The target is a YdhG-like domain-containing protein from Intrasporangiaceae, possibly just one domain of it: MAMPKFESVAEYDAHCSVEGRAALGVIRSLTAQLVKDPEERLSYGIPTLFVGGKRIVHMAAWAEHLALYPVPPSPPDDPGLASNLEPYVKGKGTLYFPYAAGLPTAVLERVLRAHLIRAGQWPA

The starting binder is a nanobody, numbered sequentially along its chain: QVQLVESGGGLVQAGGSLRLSCAASGYTDSIYYRGWFRQAPGKEREGVAAMRLSDGFTLYADSVKGRFTISRDKGKNTVYLQMDSLKPEDTATYYCAALVLTSENRFKWHWGQGTQVTVSS

Backbone model:
Amino acid sequence: MAMPKFESVAEYDAHCSVEGRAALGVIRSLTAQLVKDPEERLSYGIPTLFVGGKRIVHMAAWAEHLALYPVPPSPPDDPGLASNLEPYVKGKGTLYFPYAAGLPTAVLERVLRAHLIRAGQWPA
Amino acid sequence: QVQLVESGGGLVQAGGSLRLSCAASGYTDSIYYRGWFRQAPGKEREGVAAMRLSDGFTLYADSVKGRFTISRDKGKNTVYLQMDSLKPEDTATYYCAALVLTSENRFKWHWGQGTQVTVSS
Repeated sequence: MAMPKFESVAEYDAHCSVEGRAALGVIRSLTAQLVKDPEERLSYGIPTLFVGGKRIVHMAAWAEHLALYPVPPSPPDDPGLASNLEPYVKGKGTLYFPYAAGLPTAVLERVLRAHLIRAGQWPA
Repeated sequence: QVQLVESGGGLVQAGGSLRLSCAASGYTDSIYYRGWFRQAPGKEREGVAAMRLSDGFTLYADSVKGRFTISRDKGKNTVYLQMDSLKPEDTATYYCAALVLTSENRFKWHWGQGTQVTVSS
């Protein structure tokens, strides 16, 4: 069965499970604490955050987990990030966060910050 | 330690209404969302409705939109689920739920003990 095609973030959100929608809310809240005026639109069919016109991260709310794409490089001032992310890495480019395990806010903030640094959008 | 206590379950005929209540106690400042999940025999637990406490934003499963309404009593840490136009397929154990920031800095769902809702034809 093919995945549904959504035309907007609002439409994507409307078809998320309660857990998935709440998980996207956590990411959006963390992002708003880190930067001013993040923008969000669909890219590759999933919600994608942009800051200053730069792509930051793709996020998807699956049935039992939140996924973030891609795995960020470790910033110079957070060299342990890659090692700390190993439990969450799936495949070559997915960070996998099961809802049942709880969303690790400190790790998620480090991931978002690492992507902002890579994109030249830190500090905001 | 958040404690969630459901009440208001019971037997109701199809087309009828029922209102569930959930009181929260303990350390409630760490709650981000309050909500309701349900589990029918032989099925996985599914989210039914949730409310973000900071601004009252609500969300619903597709199967209940337009029939169920989540609300709260701001002064008493009580959340309600008004269930109208009930169908036999709504028969399930209903769990009050909270998305809580744990002491380990994880946002994790917690559930109460559950209350049975049975919708007869």

The site is largely helical. One stretch of the target presents Val18, Glu19, Arg21, Ala22 and Val26, while a loop through Gly102, Leu103 and Pro104 leads into another helix at Thr105. The structures and affinity changes described here are all computed, with no experimental measurements behind them.

What happens if Y33R puts a positive charge in CDR1? Predicted affinity decreases sharply. The binder's Tyr33 rests against target Ala22, whereas with arginine no reliable binding arrangement emerges. A charged side chain may be a poor partner for alanine's methyl group.

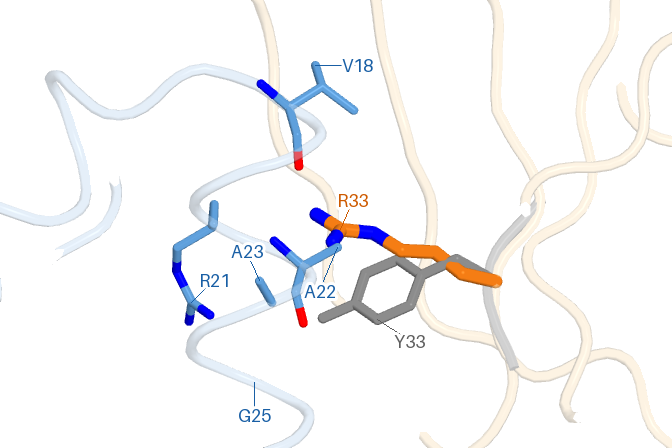
Y33R near target Arg21, Ala22 and Gly25, with the old side chain in gray, the new one in orange and target residues in blue. Dashes in these pictures mark polar contacts in a single prediction; the text goes by what most predictions agree on, which may be fewer bonds.

How does W109F, a smaller aromatic ring in CDR3, fare? It is expected to reduce affinity greatly. The binder's Trp109 only grazes target Val18, Glu19 and Ala22, yet the phenylalanine variant cannot be placed with confidence. Such light contacts do not explain so large a loss.

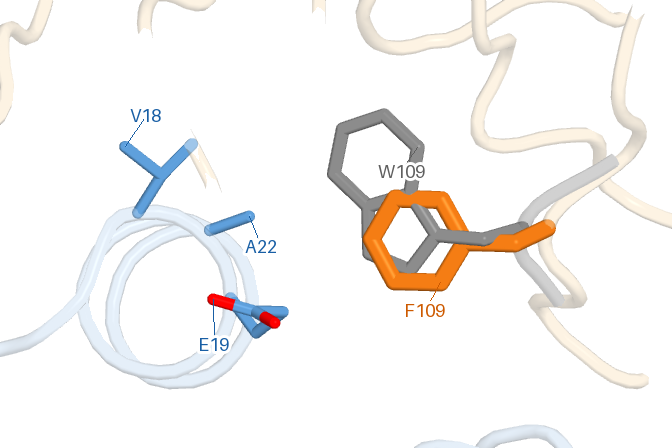
W109F beside target Val18, Glu19 and Ala22.

What about N105L, which makes a polar CDR3 position hydrophobic? Predicted affinity decreases steeply. The binder's Asn105 uses its backbone to hydrogen-bond with target Thr105. With leucine, the nanobody docks differently, and the new side chain lies against target Tyr44, His58 and Tyr69. Leucine may favor that aromatic patch, at the expense of the original arrangement.

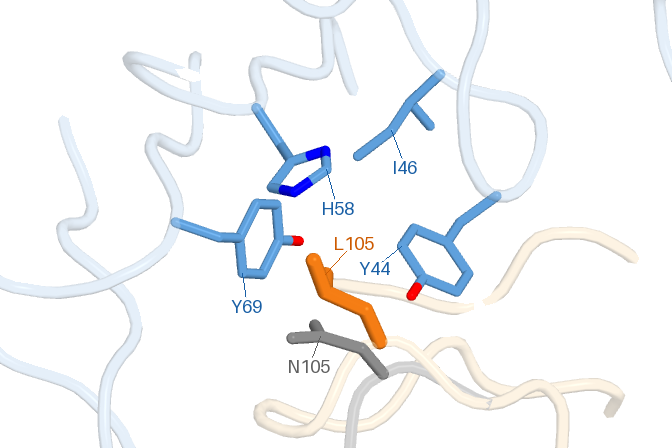
N105L, with the two binders superimposed, near target Tyr44, Ile46, His58 and Tyr69.

Does it matter if F57K replaces a CDR2 ring with lysine? The change is expected to reduce affinity substantially. The binder's Phe57 brushes target Arg21, but lysine finds no lasting partner, and framework Lys65 loses its hydrogen bond to the backbone of target Ala14. Repulsion between the new lysine and Arg21 is a plausible cause.

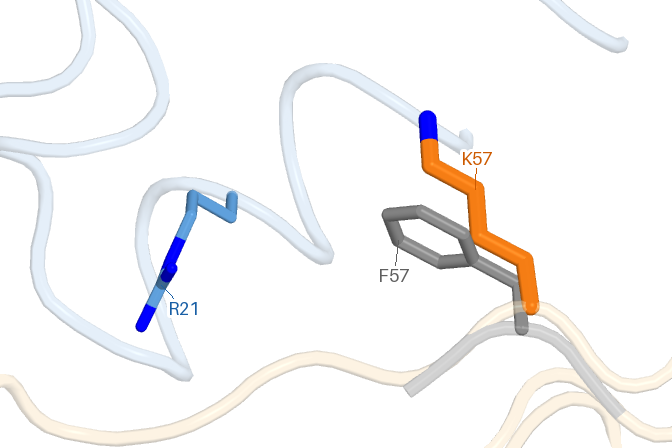
F57K beside target Arg21.

And if L59V shortens a nearby CDR2 side chain? Predicted affinity is essentially unchanged, so the working design keeps Leu59. Leucine lies against target Arg21, while valine touches both Arg21 and Val18. Either aliphatic side chain seems to serve, and the added contact brings no evident gain.

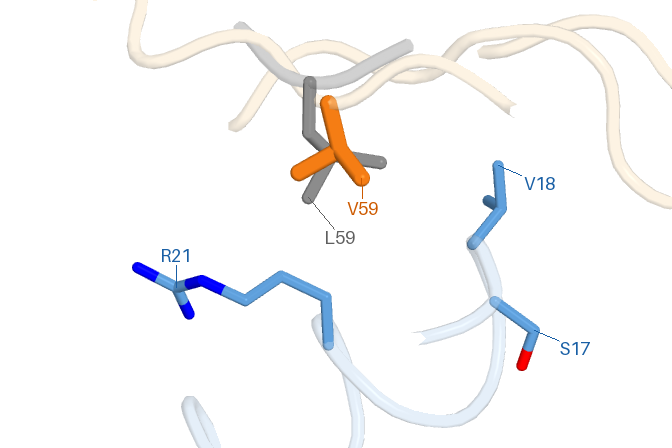
L59V near target Ser17, Val18 and Arg21.

What does a negative charge do in CDR1, with Y33D? Predicted affinity decreases by a wide margin. Aspartate scarcely reaches target Ala22, which tyrosine covered, and the binder's Tyr32 loses contact with target Val26. Binder Ala50 and Leu59 pick up contacts with target Val18 and Ala14, respectively, but these do not compensate. Both charges have now fared badly at position 33, suggesting a preference for nonpolar surface.

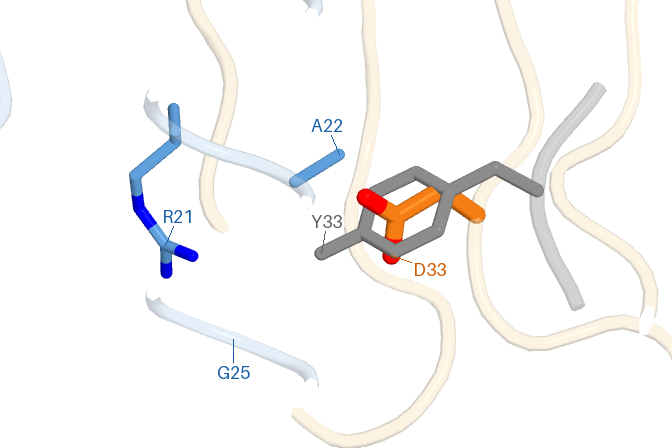
Y33D near target Arg21, Ala22 and Gly25.

How does W109Y, an aromatic ring bearing a hydroxyl, compare with tryptophan? A large decrease in predicted affinity follows. The light contacts with target Val18, Glu19 and Ala22 give way to a complex with no dependable geometry. Since neither single ring substitutes, tryptophan's larger indole may support the shape of CDR3, though that is an inference.

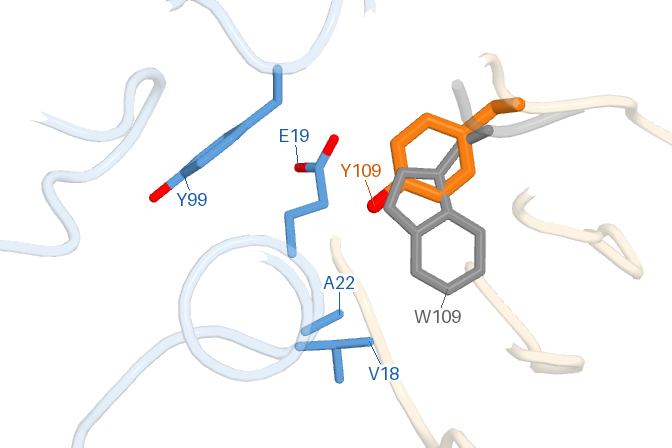
W109Y, with the two binders superimposed, near target Val18, Glu19, Ala22 and Tyr99.

What follows from K108Y, one position earlier in CDR3? This variant is expected to reduce affinity severely. The binder's Lys108 lies against target Gly102, while tyrosine makes no consistent contact and the nanobody shifts. Binder Arg106 loses its hydrogen bonds to target Tyr88 and the Ala101 backbone, and Lys65 loses its bond to target Ala14. A rigid ring probably fits beside this loop less easily than a flexible chain.

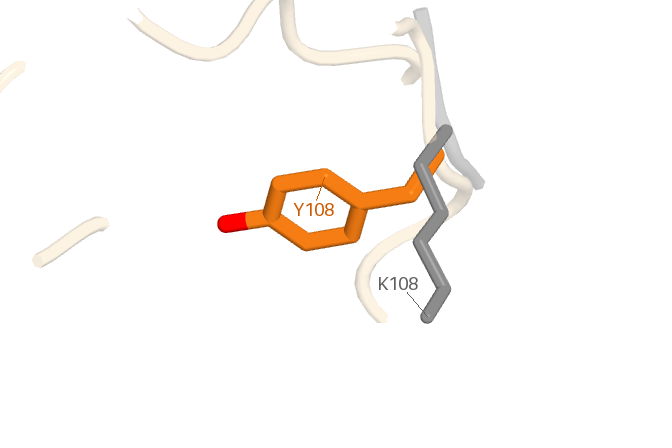
K108Y, with the two binders superimposed and no target residue close enough to draw.

Where does Y33M, uncharged and flexible, leave the binder? Predicted affinity decreases, though less than with either charged residue. Methionine keeps the contact with target Ala22, and the binder's Tyr32 gains a hydrogen bond to target Ser29. Nonpolar character seems to help at position 33, but tyrosine's flat ring apparently fits better. The working design is still the starting sequence.

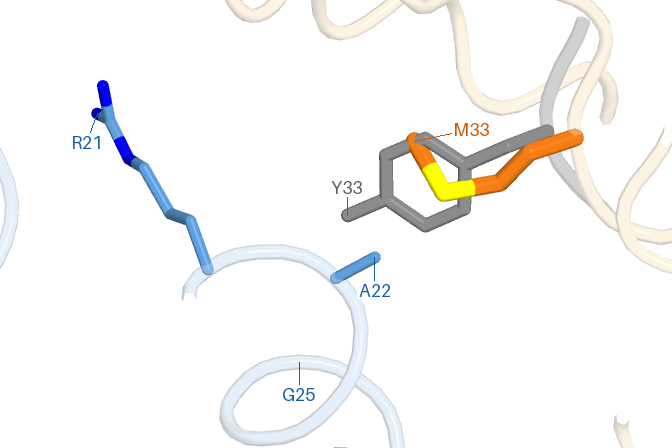
Y33M near target Arg21, Ala22 and Gly25.

What is the effect of adding one hydroxyl to CDR3 through F107Y? Predicted affinity increases, and the change enters the working design. Both rings sit against target Val26 and Thr105, and both residues form a backbone hydrogen bond with target Leu103. The contacts are the same, so they leave the gain unexplained.

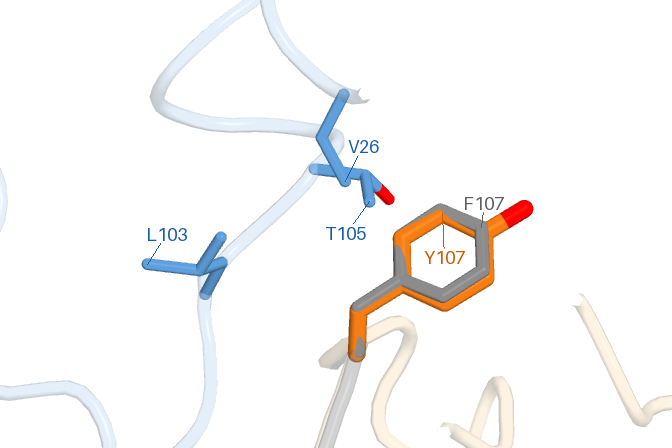
F107Y among target Val26, Leu103 and Thr105.

With Tyr107 in place, what does N105R do? It is expected to enhance affinity, and it too is carried forward. Arginine preserves asparagine's backbone hydrogen bonds with target Thr105 and adds a salt bridge to target Glu109. Its long, positive side chain reaches an acidic partner, which probably accounts for the gain.

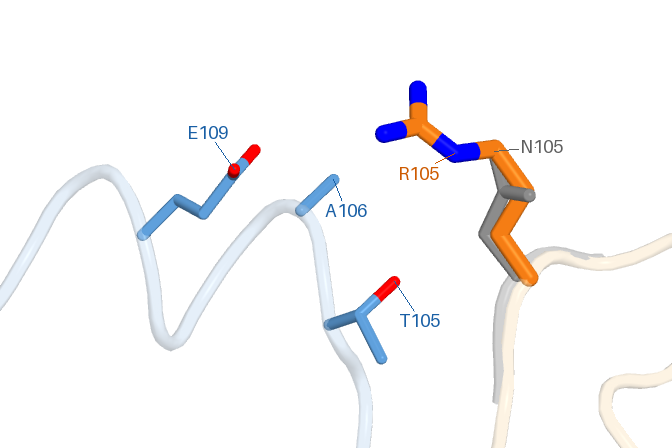
N105R beside target Thr105, Ala106 and Glu109.

Does removing a CDR1 charge with R34M make a difference? Predicted affinity stays about level, and the working design retains Arg34. Neither arginine nor methionine makes sustained contact with the target, consistent with a position that contributes little directly.

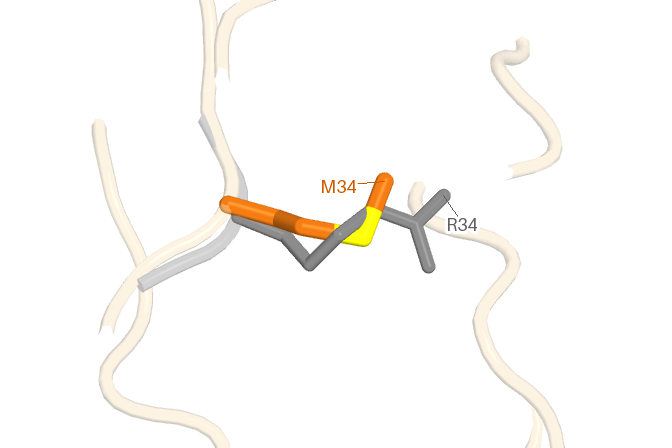
R34M, with no target residue close enough to draw.

What if Y32F takes a hydroxyl away from CDR1? There is no appreciable change in predicted affinity, so Tyr32 stays. In the working design, this tyrosine touches target Val26 and hydrogen-bonds to the Gly25 backbone. Phenylalanine gives up the bond but lies against Gly25, Val26 and Ser29, while the binder's Trp109 loses contact with target Val18. The gains and losses may roughly cancel.

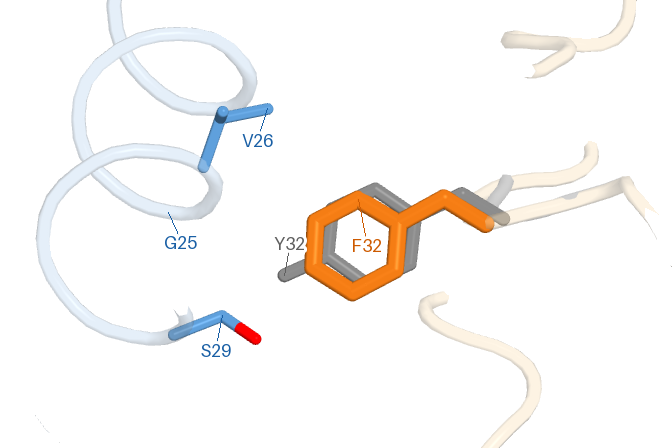
Y32F beside target Gly25, Val26 and Ser29.

How does R105V, a short branched side chain in CDR3, compare with arginine? Predicted affinity decreases, and the working design keeps Arg105. Valine maintains the backbone hydrogen bonds with target Thr105 but cannot form the salt bridge to Glu109. This supports the inference that arginine's advantage comes from charge pairing.

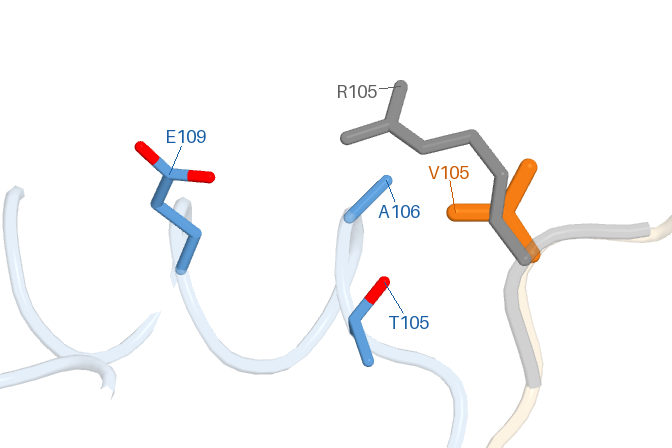
R105V beside target Thr105, Ala106 and Glu109.

What comes of lengthening a CDR3 side chain with V100I? Predicted affinity holds about steady, and Val100 remains. Neither residue engages the target consistently, so the extra carbon appears to have little to offer the interface.

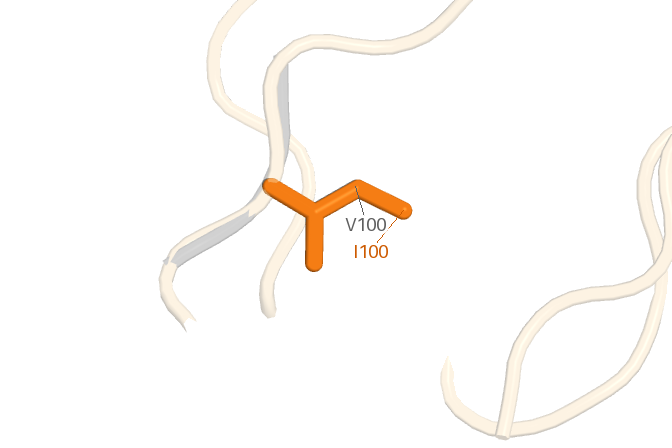
V100I, with no target residue close enough to draw.

The best design overall combines F107Y and N105R, with a confidently modelled interface and higher predicted affinity than the start: QVQLVESGGGLVQAGGSLRLSCAASGYTDSIYYRGWFRQAPGKEREGVAAMRLSDGFTLYADSVKGRFTISRDKGKNTVYLQMDSLKPEDTATYYCAALVLTSERRYKWHWGQGTQVTVSS

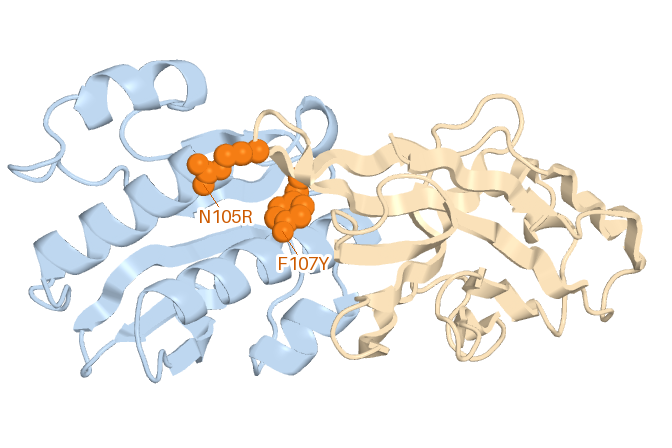
The final complex, with the target in pale blue, the binder in pale orange and the side chains changed by N105R and F107Y as orange spheres.

What, then, does this target want? The predictions favor a CDR3 that hydrogen-bonds through its backbone to target Leu103 and Thr105, with binder Arg105 reaching target Glu109 and Tyr107 covering Val26. Binder Arg106, never varied here, bonds to target Tyr88 and the backbone of Ala101 and Gly102. Beside it, flexible Lys108 and large Trp109 are preferred to the replacements tried.

Along the target's helix, the predictions favor binder Tyr33 over Ala22, tyrosine or phenylalanine at position 32, and Phe57 with leucine or valine at 59 near Arg21. Binder positions 34 and 100 tolerate the changes tested. They argue against either charge at binder position 33, lysine at 57, leucine or valine at 105, tyrosine at 108 and a smaller ring at 109.